# Mutations in a nanobody designed against proteasome assembly chaperone 3

Target, proteasome assembly chaperone 3 from Candidatus Bathyarchaeota archaeon (possibly a single domain): MPFGMEPKIRCETLSKQGRTFTVYLLELENAVVSFFFEEGGPKLGTLALALPKASLQPPGLGGSSILLGYKNVNITRILAEYLSSRYGKLSLTSVFLQKEADFEAERSLLELAKTLK

Starting nanobody, numbered sequentially along the chain: QVQLVETGGGLVQAGGSLRLSCAASGRTSGIEVMAWFRQAPGTEREFVALIKKDGDTGYADSVKGRFVISRDNDKNMAYLQMNSLKSEDTAIYYCGATPFEISKRNVHPIQFQYWGQGTQVTVSS

The two are predicted to dock like this:
């Protein structure tokens, strides 16, 4: 059977409390690549790499690395680890926000990530 | 790369019907979703209806049961049948298209890469 021609980019949004967050997600055979960004179009932000838990010891240690950037590091690692776990694949996750995430923005980004399948 | 042209706008009395058409041209094979949005003066562009390549449809709550979206993939056309029109339906209607796979929840203009110039719909009493 022919393999799928090209992967499609999935695009989801979430608006809460006057802020709109968008994610682009590209699923590859061996990875998921995602870009979380706030209004104004996609930009590359802080970038994290996460590996699936089946290849890690013990849970929660060394599950992700920041490859680029210094803002929003905690939520970027959390999203990368979540998506890696959810898809069972390596996750490359970028987060670009207009300002440093507060608690509500982090919750919204996680809620947005949970809409991806 | 993709061009969209809306037709079918005009003046219609409240309670009446109107059918909008959106013709896509150019590199249309990658269009996954076609949608209608509308914008009244002083407001943001708001979602009306979408239709996916597989025929799945979604509607804004304000138009459910009154509007029907359809699509002809071979002709690269999308249609919006608007019934039981109300004065609050008065707006410029824009056709949008995207290669992205999207869900029907939280539909937002940023998800759409291509837009037409719009067609005016005016509903009079």
């Amino acid at each position: 059977m022919p393999f799928g021609m090209e992967p499609k980019i999935r695009c989801e949004t979430l608006s809460k409390q006057g802020r709109t967050f968008t994610v682009y997600l590209l699923e590859l055979e061996n990875a998921v690549v995602s870009f979380f960004f706030e209004e104004g179009g996609p930009k590359l932000g802080t970038l994290a790499l996460a590996l699936p838990k089946a290849s890690l010891q013990p849970p929660g240690l060394g599950g992700s690395s920041i490859l680029l950037g210094y803002k929003n590091v905690n939520i970027t690692r959390i999203l990368a680890e979540y998506l890696s776990s959810r898809y069972g694949k390596l996750s490359l996750t970028s987060v670009f926000l207009q300002k440093e995430a507060d608690f509500e923005a982090e919750r919204s980004l996680l809620e947005l990530a949970k809409t991806l399948k | 790369q993709v061009q969209l042209v809306e037709t079918g706008g005009g003046l219609v009395q409240a309670g009446g019907s109107l059918r909008l058409s959106c013709a896509a041209s150019g590199r249309t094979s990658g269009i996954e979703v076609m949608a209608w949005f509308r914008q009244a003066p002083g407001t943001e562009r708001e979602f009306v209806a979408l239709i996916k390549k597989d025929g799945d449809t979604g509607y804004a709550d304000s138009v459910k049961g009154r509007f029907v979206i359809s699509r002809d993939n071979d002709k690269n056309m999308a249609y919006l049948q608007m019934n039981s029109l109300k004065s609050e339906d008065t707006a410029i209607y824009y056709c949008g298209a995207t290669p992205f796979e999207i869900s029907k929840r939280n539909v937002h203009p940023i998800q759409f890469q291509y837009w037409g110039q719009g067609t005016q719909v005016t509903v009079s009493s």

All structures and binding changes are computed rather than measured, reflecting how a structure prediction model rates each variant's interface.

## Candidate 1

With Phe100 to Tyr and Glu101 to Asp in the binder's CDR3 loop, the predicted hold on the target loosens sharply. In the parent sequence, Phe100 rests against target Ile9, Cys11 and Tyr24, while Glu101 lies against Arg10 and forms backbone-to-backbone hydrogen bonds with Ile9 and Cys11. The variant cannot be placed reliably. A hydroxyl on a largely nonpolar patch or a shorter acid could be responsible.

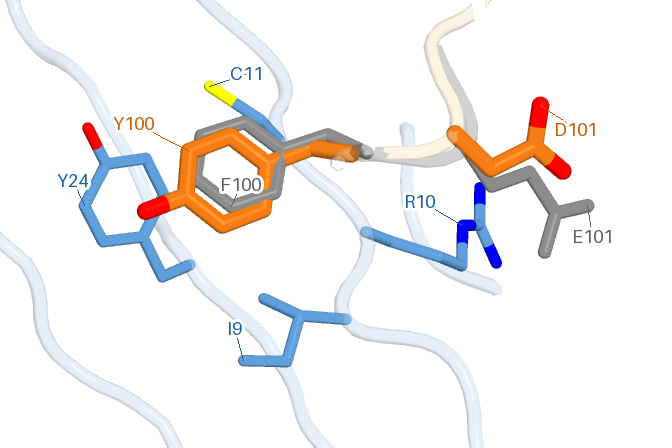
Phe100 to Tyr and Glu101 to Asp near target Ile9, Arg10, Cys11 and Tyr24, with old side chains gray, new ones orange and target residues blue. These views use one predicted model apiece and draw its polar contacts as dashes; a bond that most other predictions lack is treated as absent in the text.

## Candidate 2

The variant carrying Glu101 to Arg and Gln111 to Tyr is dropped, with much weaker predicted binding. Binder Gln111, also in CDR3, originally hydrogen-bonds to the backbone of target Cys11 and touches Cys11 and Thr13. No dependable pose emerges, but tyrosine may be unable to reproduce that bond, and arginine would bring positive charge beside target Arg10.

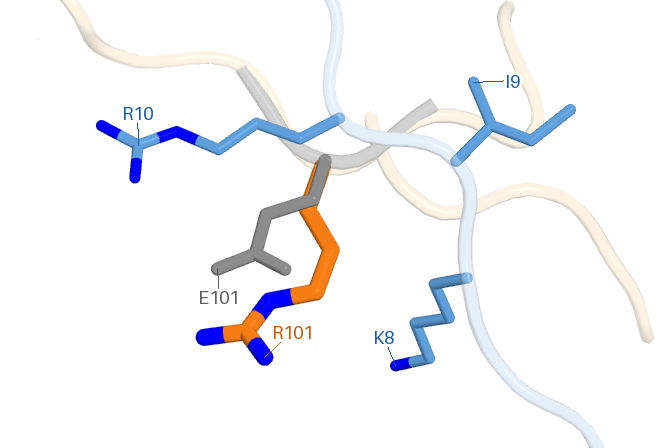
Glu101 to Arg, overlaid on the parent pose, with target Lys8, Ile9 and Arg10.

## Candidate 3

For Glu101 to Tyr, Ile102 to Trp and Arg105 to Lys, predicted binding moves steeply downward. In the parent's CDR3, Ile102 sits against target Cys11, and Arg105 only grazes Thr115 on a target helix. The new placement is uncertain; adjacent large rings might crowd the backbone pairing.

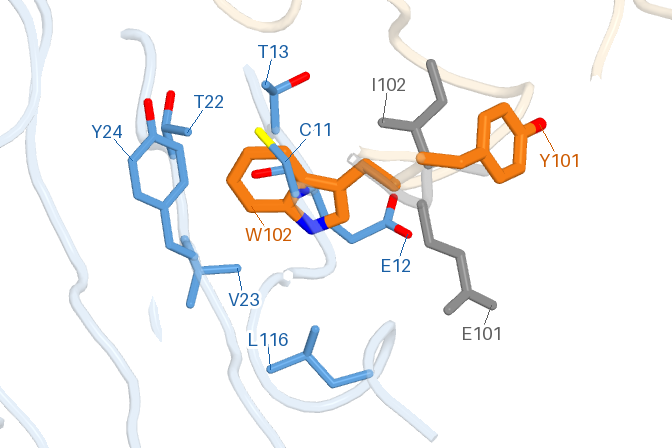
Glu101 to Tyr and Ile102 to Trp, overlaid on the parent pose, near target Cys11, Glu12, Thr13 and Tyr24.

## Candidate 4

Upon mutation of Glu101 to Asp, Ser103 to Lys and Ile110 to Tyr, the complex is predicted to form far less readily. Binder Ser103 hydrogen-bonds to target Glu12 through both backbone and side chain, while binder Ile110 brushes Thr13, Thr22, Phe37 and Gly41. Lysine complements Glu12 in charge but may be too long to replace serine's close bond, although no trustworthy pose is available to check this.

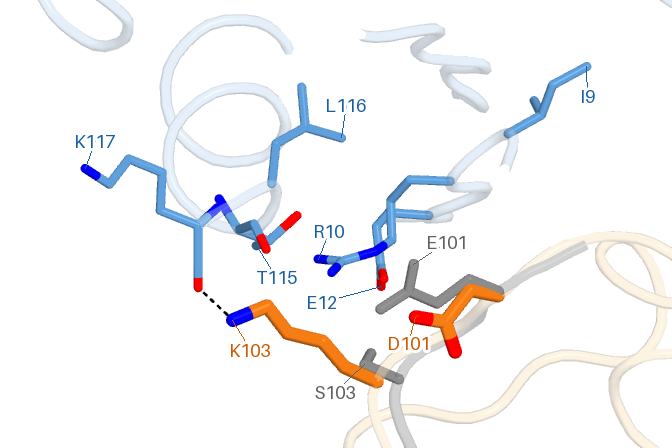
Glu101 to Asp and Ser103 to Lys with target Ile9, Arg10, Glu12 and Thr115.

## Candidate 5

Phe100 to Leu, His108 to Ser and Gln111 to Arg are flagged for a large predicted affinity loss. In the parent sequence, CDR3 residue His108 covers target Thr13 and Thr20. The variant's binding mode is unresolved. Removing the rings at 100 and 108 plausibly reduces packing, and arginine may not reproduce the bond from Gln111 to the target backbone.

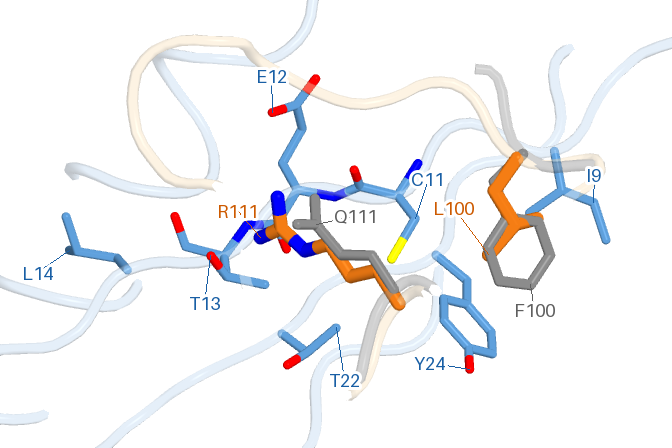
Gln111 to Arg and Phe100 to Leu, overlaid on the parent pose, with target Ile9, Cys11, Thr13 and Tyr24.

## Candidate 6

With Glu101 to Val, Ile102 to Val and Ser103 to Lys, the modelled hold weakens greatly. These binder positions run along the target from Ile9 to Glu12, and the variant finds no convincing position there. Valine generally suits extended backbones, so reduced packing on Cys11 or loss of the serine hydroxyl may matter more.

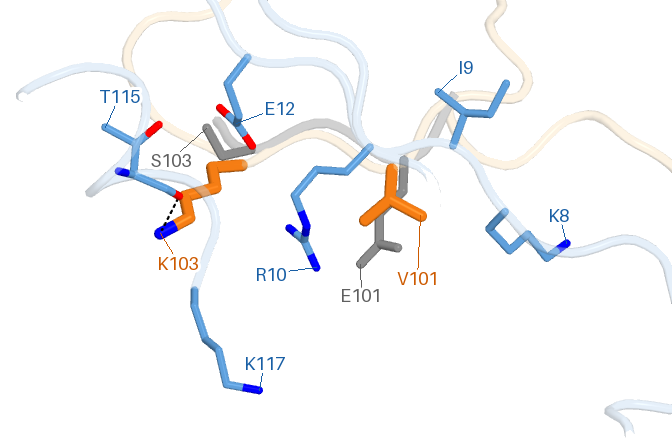
Glu101 to Val and Ser103 to Lys with target Lys8, Ile9, Arg10 and Glu12.

## Candidate 7

The variant with Phe100 to Leu, Glu101 to Asp and Ile110 to Val is set aside, being predicted to bind worse. The decline is plain, though milder than the preceding ones, and the pose is unreliable. Each binder side chain becomes smaller, which could thin the contact with target Tyr24, Arg10 and Thr22, respectively.

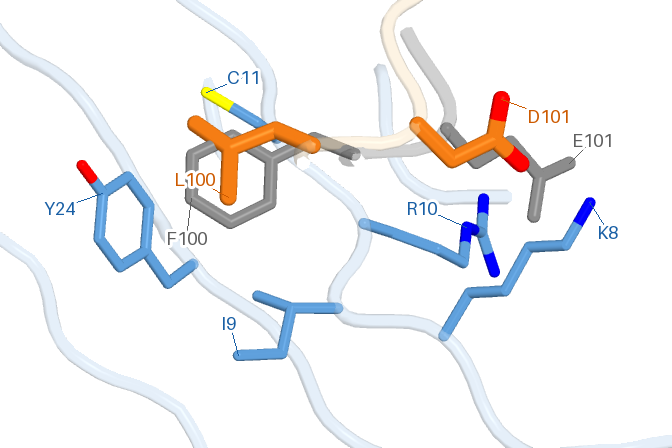
Glu101 to Asp and Phe100 to Leu with target Ile9, Arg10, Cys11 and Tyr24.

## Candidate 8

For Ser103 to Thr and Ile110 to Val, the direction of predicted binding is sharply downward. Threonine retains a hydroxyl that could reach target Glu12, and binder Ile110 has only marginal contacts to lose. The variant is not docked with confidence, and the original contacts do not explain so large an effect.

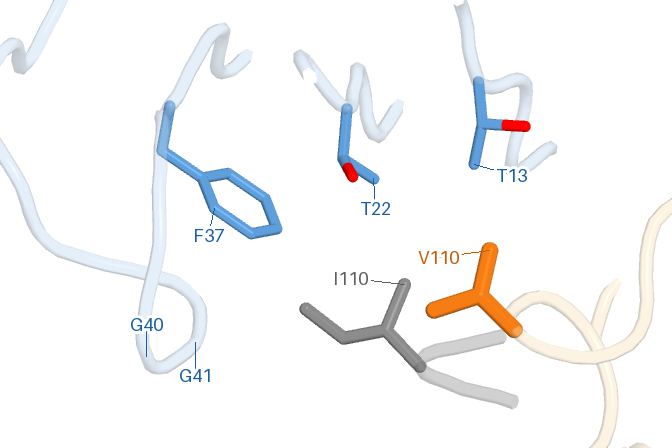
Ile110 to Val with target Thr13, Thr22, Phe37 and Gly41.

## Candidate 9

Upon mutation of Phe100 to Leu and Ile110 to Leu, the complex is expected to form less readily. The loss is clear but not severe, and the geometry remains uncertain. Both binder positions stay hydrophobic, so shape may matter: leucine lacks the flat ring that Phe100 lays against target Ile9, Cys11 and Tyr24.

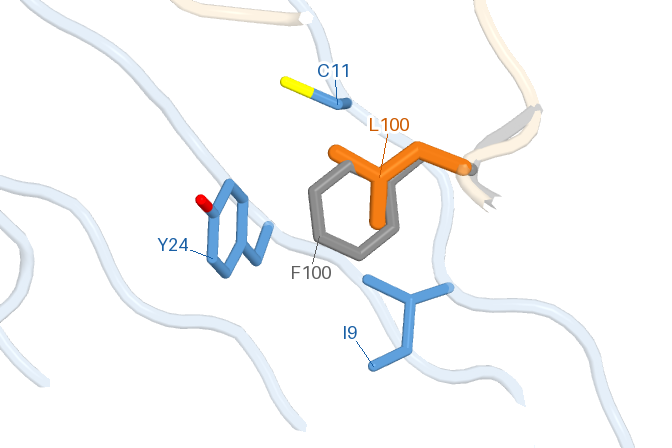
Phe100 to Leu with target Ile9, Cys11 and Tyr24.

## Candidate 10

Thr57 to Ala and Ile102 to Leu are flagged for a clear predicted affinity gain. Binder position 57, in CDR2, has no consistent target contact before or after. Leu102 only skims target Cys11 and Glu12, whereas isoleucine packed against Cys11, and binder Glu101 now leans on Lys8 instead of Arg10. These contacts do not account for the gain, and neither mutation can be credited alone. Both are carried into the new parent sequence.

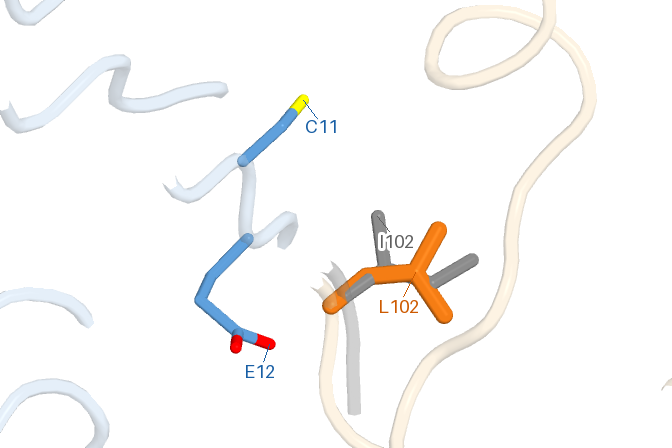
Ile102 to Leu with target Cys11 and Glu12.

## Candidate 11

With Pro99 to Glu and Glu101 to Ile, the predicted hold slackens markedly. The parent's Pro99, in CDR3, makes no lasting target contact, while Glu101 lies against target Lys8 and pairs with the backbone of Ile9 and Cys11. No reliable pose is obtained. Replacing proline may free the loop in a way that this sequence does not tolerate.

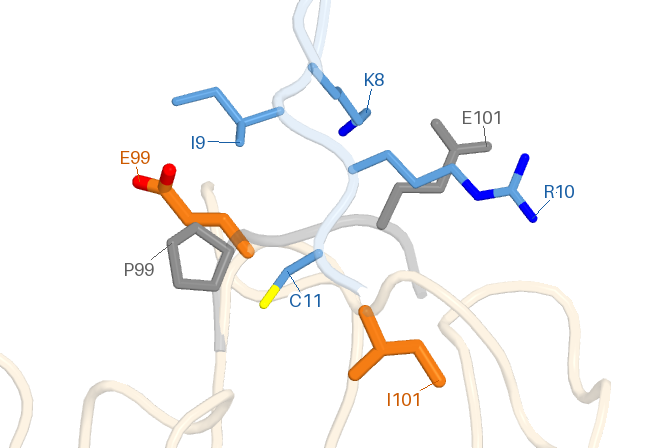
Glu101 to Ile and Pro99 to Glu, overlaid on the parent pose, with target Lys8, Ile9, Arg10 and Cys11.

## Candidate 12

The variant with Glu101 to Asp and His108 to Asn is discarded, as its computed binding is far poorer. Its placement is doubtful, but the smaller side chains might cover less of target Lys8 and of Thr13 and Thr20, respectively. Asp101 has now appeared in several weaker candidates, though never alone.

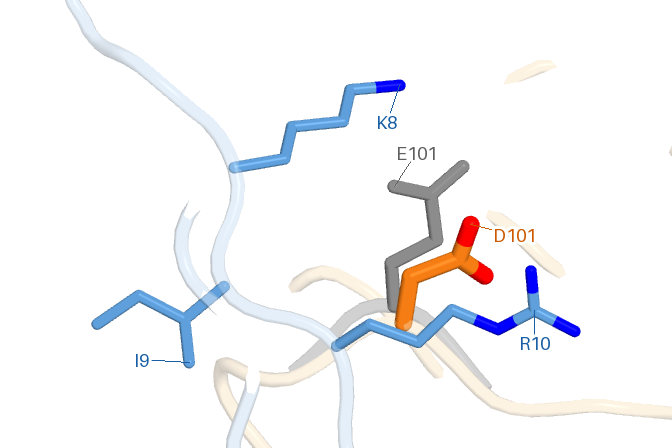
Glu101 to Asp with target Lys8, Ile9 and Arg10.

## Candidate 13

For Arg105 to His and Asn106 to Thr, predicted binding falls steeply. In the parent's CDR3, Arg105 lightly contacts target Glu12 and Thr115, and Asn106 makes a backbone hydrogen bond with Thr13. The variant has no well-defined pose. Asparagine accommodates turn geometries that threonine disfavors, so a change in loop shape is one possible cause.

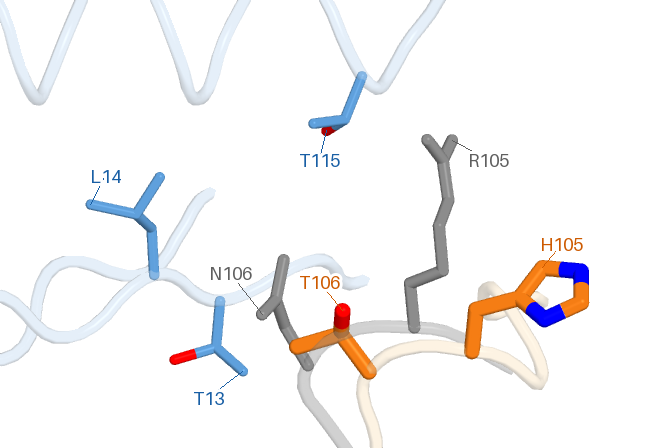
Asn106 to Thr and Arg105 to His with target Thr13, Leu14 and Thr115.

## Candidate 14

Upon mutation of Pro99 to Glu, Glu101 to Ile and Val107 to Ile, the modelled complex forms much less readily. Binder Val107, in CDR3, has no regular contact with the target. Enlarging it does not rescue the mutations of candidate 11, and the placement stays unresolved.

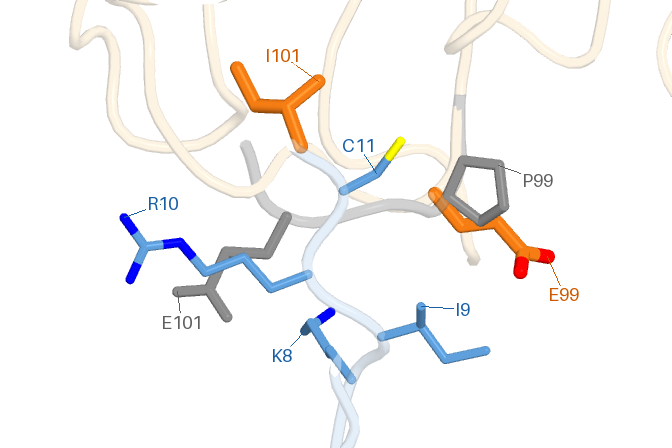
Glu101 to Ile and Pro99 to Glu, overlaid on the parent pose, with target Lys8, Ile9, Arg10 and Cys11.

## Candidate 15

Glu32 to Tyr, Phe100 to His and Ser103 to Asn are flagged for a major loss of predicted affinity. Binder Glu32, in CDR1, forms a salt bridge with target Lys8 that tyrosine cannot make. Histidine puts a more polar ring at the Ile9, Cys11 and Tyr24 patch, and asparagine alters a partner of Glu12. Any of these could contribute, and no credible pose distinguishes them.

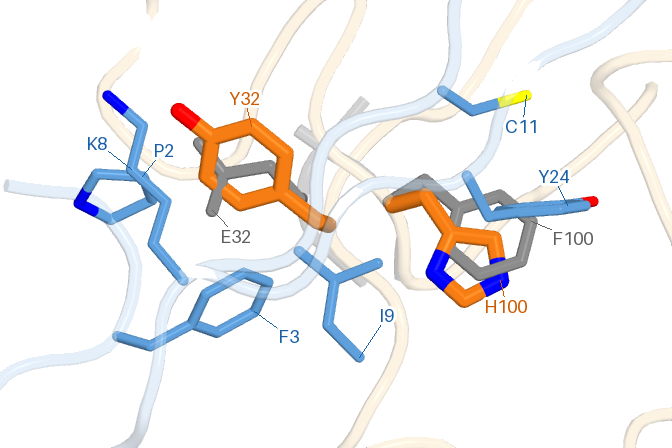
Phe100 to His and Glu32 to Tyr with target Lys8, Ile9, Cys11 and Tyr24.

## Candidate 16

With Pro99 to Glu, Glu101 to Ile and Leu102 to Ile, the predicted hold tightens greatly. Binder Glu99 just reaches target Lys8. Ile101 preserves the backbone bonds to Ile9 and Cys11 and packs against both Lys8 and Arg10, presumably along their aliphatic stems. Ile102 regains close contact with Cys11.

This sequence differs from candidate 11 only at position 102, so isoleucine there is decisive alongside Glu99 and Ile101, although leucine was acceptable with Pro99 and Glu101. Consecutive β-branched isoleucines may steady the extended backbone once proline is gone. All three mutations enter the parent sequence.

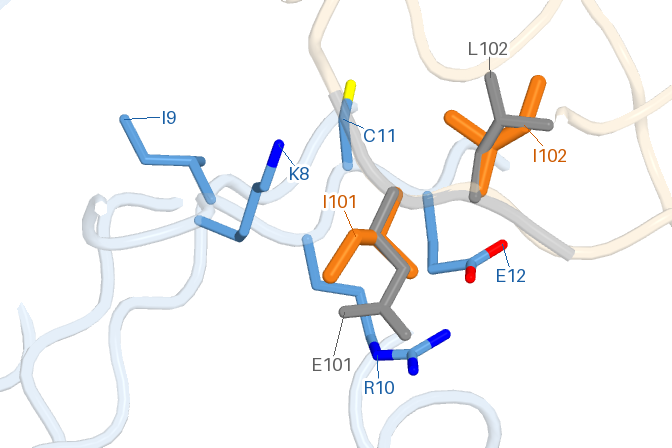
Glu101 to Ile and Leu102 to Ile with target Lys8, Ile9, Arg10, Cys11 and Glu12.

## Candidate 17

The variant with Ile102 to Arg and Arg105 to Lys is rejected, with far weaker predicted binding. Binder Arg105 only grazes target Glu12 and Thr115, and lysine preserves its charge. Replacing the compact hydrophobic group on Cys11 with a long, charged one seems the likelier cause, but the pose is too uncertain to tell.

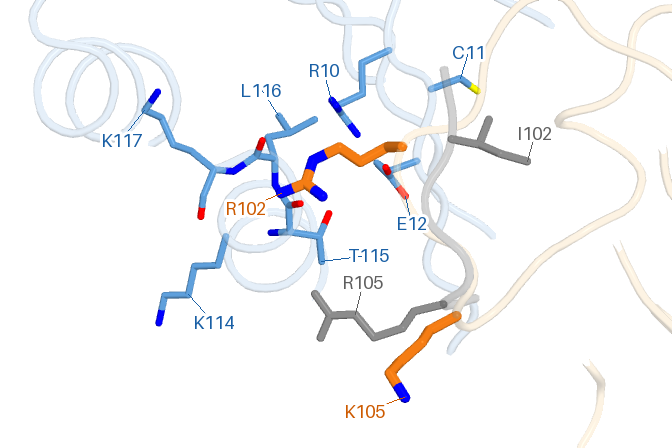
Ile102 to Arg and Arg105 to Lys, overlaid on the parent pose, near target Arg10, Cys11, Glu12 and Thr115.

## Final design and target preferences

The best design is candidate 16: QVQLVETGGGLVQAGGSLRLSCAASGRTSGIEVMAWFRQAPGTEREFVALIKKDGDAGYADSVKGRFVISRDNDKNMAYLQMNSLKSEDTAIYYCGATEFIISKRNVHPIQFQYWGQGTQVTVSS

It differs from the start by Thr57 to Ala, Pro99 to Glu and Glu101 to Ile. Its predicted binding is far better, and its modelled interface is moderately confident.

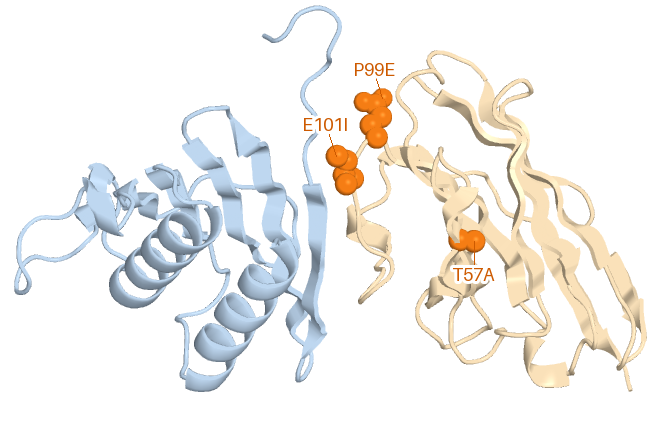
The final complex, with the target pale blue, the binder pale orange and side chains that differ from the start as orange spheres.

The predictions favor a CDR3 that runs along the target from Lys8 to Thr13, with backbone hydrogen bonds from binder positions 101, 103 and 106. The preferred side chains are an aromatic Phe100 against target Ile9, Cys11 and Tyr24, a hydrophobic Ile101 against Lys8 and Arg10, and a branched Ile102 on Cys11. Around these, the binder retains the acid of Glu32 for Lys8, the small hydroxyl of Ser103 for Glu12, the ring of His108 for Thr13 and Thr20, and the amide of Gln111 for the Cys11 backbone.

The predictions disfavor candidates that replace Phe100, Ser103, His108 or Gln111, shorten position 101 to aspartate, or put a bulky or charged residue at 102. Every candidate carries several mutations, so these individual preferences remain inferences. Positions 99, 101 and 102 are best chosen together, since Glu99 with Ile101 is favored beside Ile102 and strongly disfavored beside Leu102.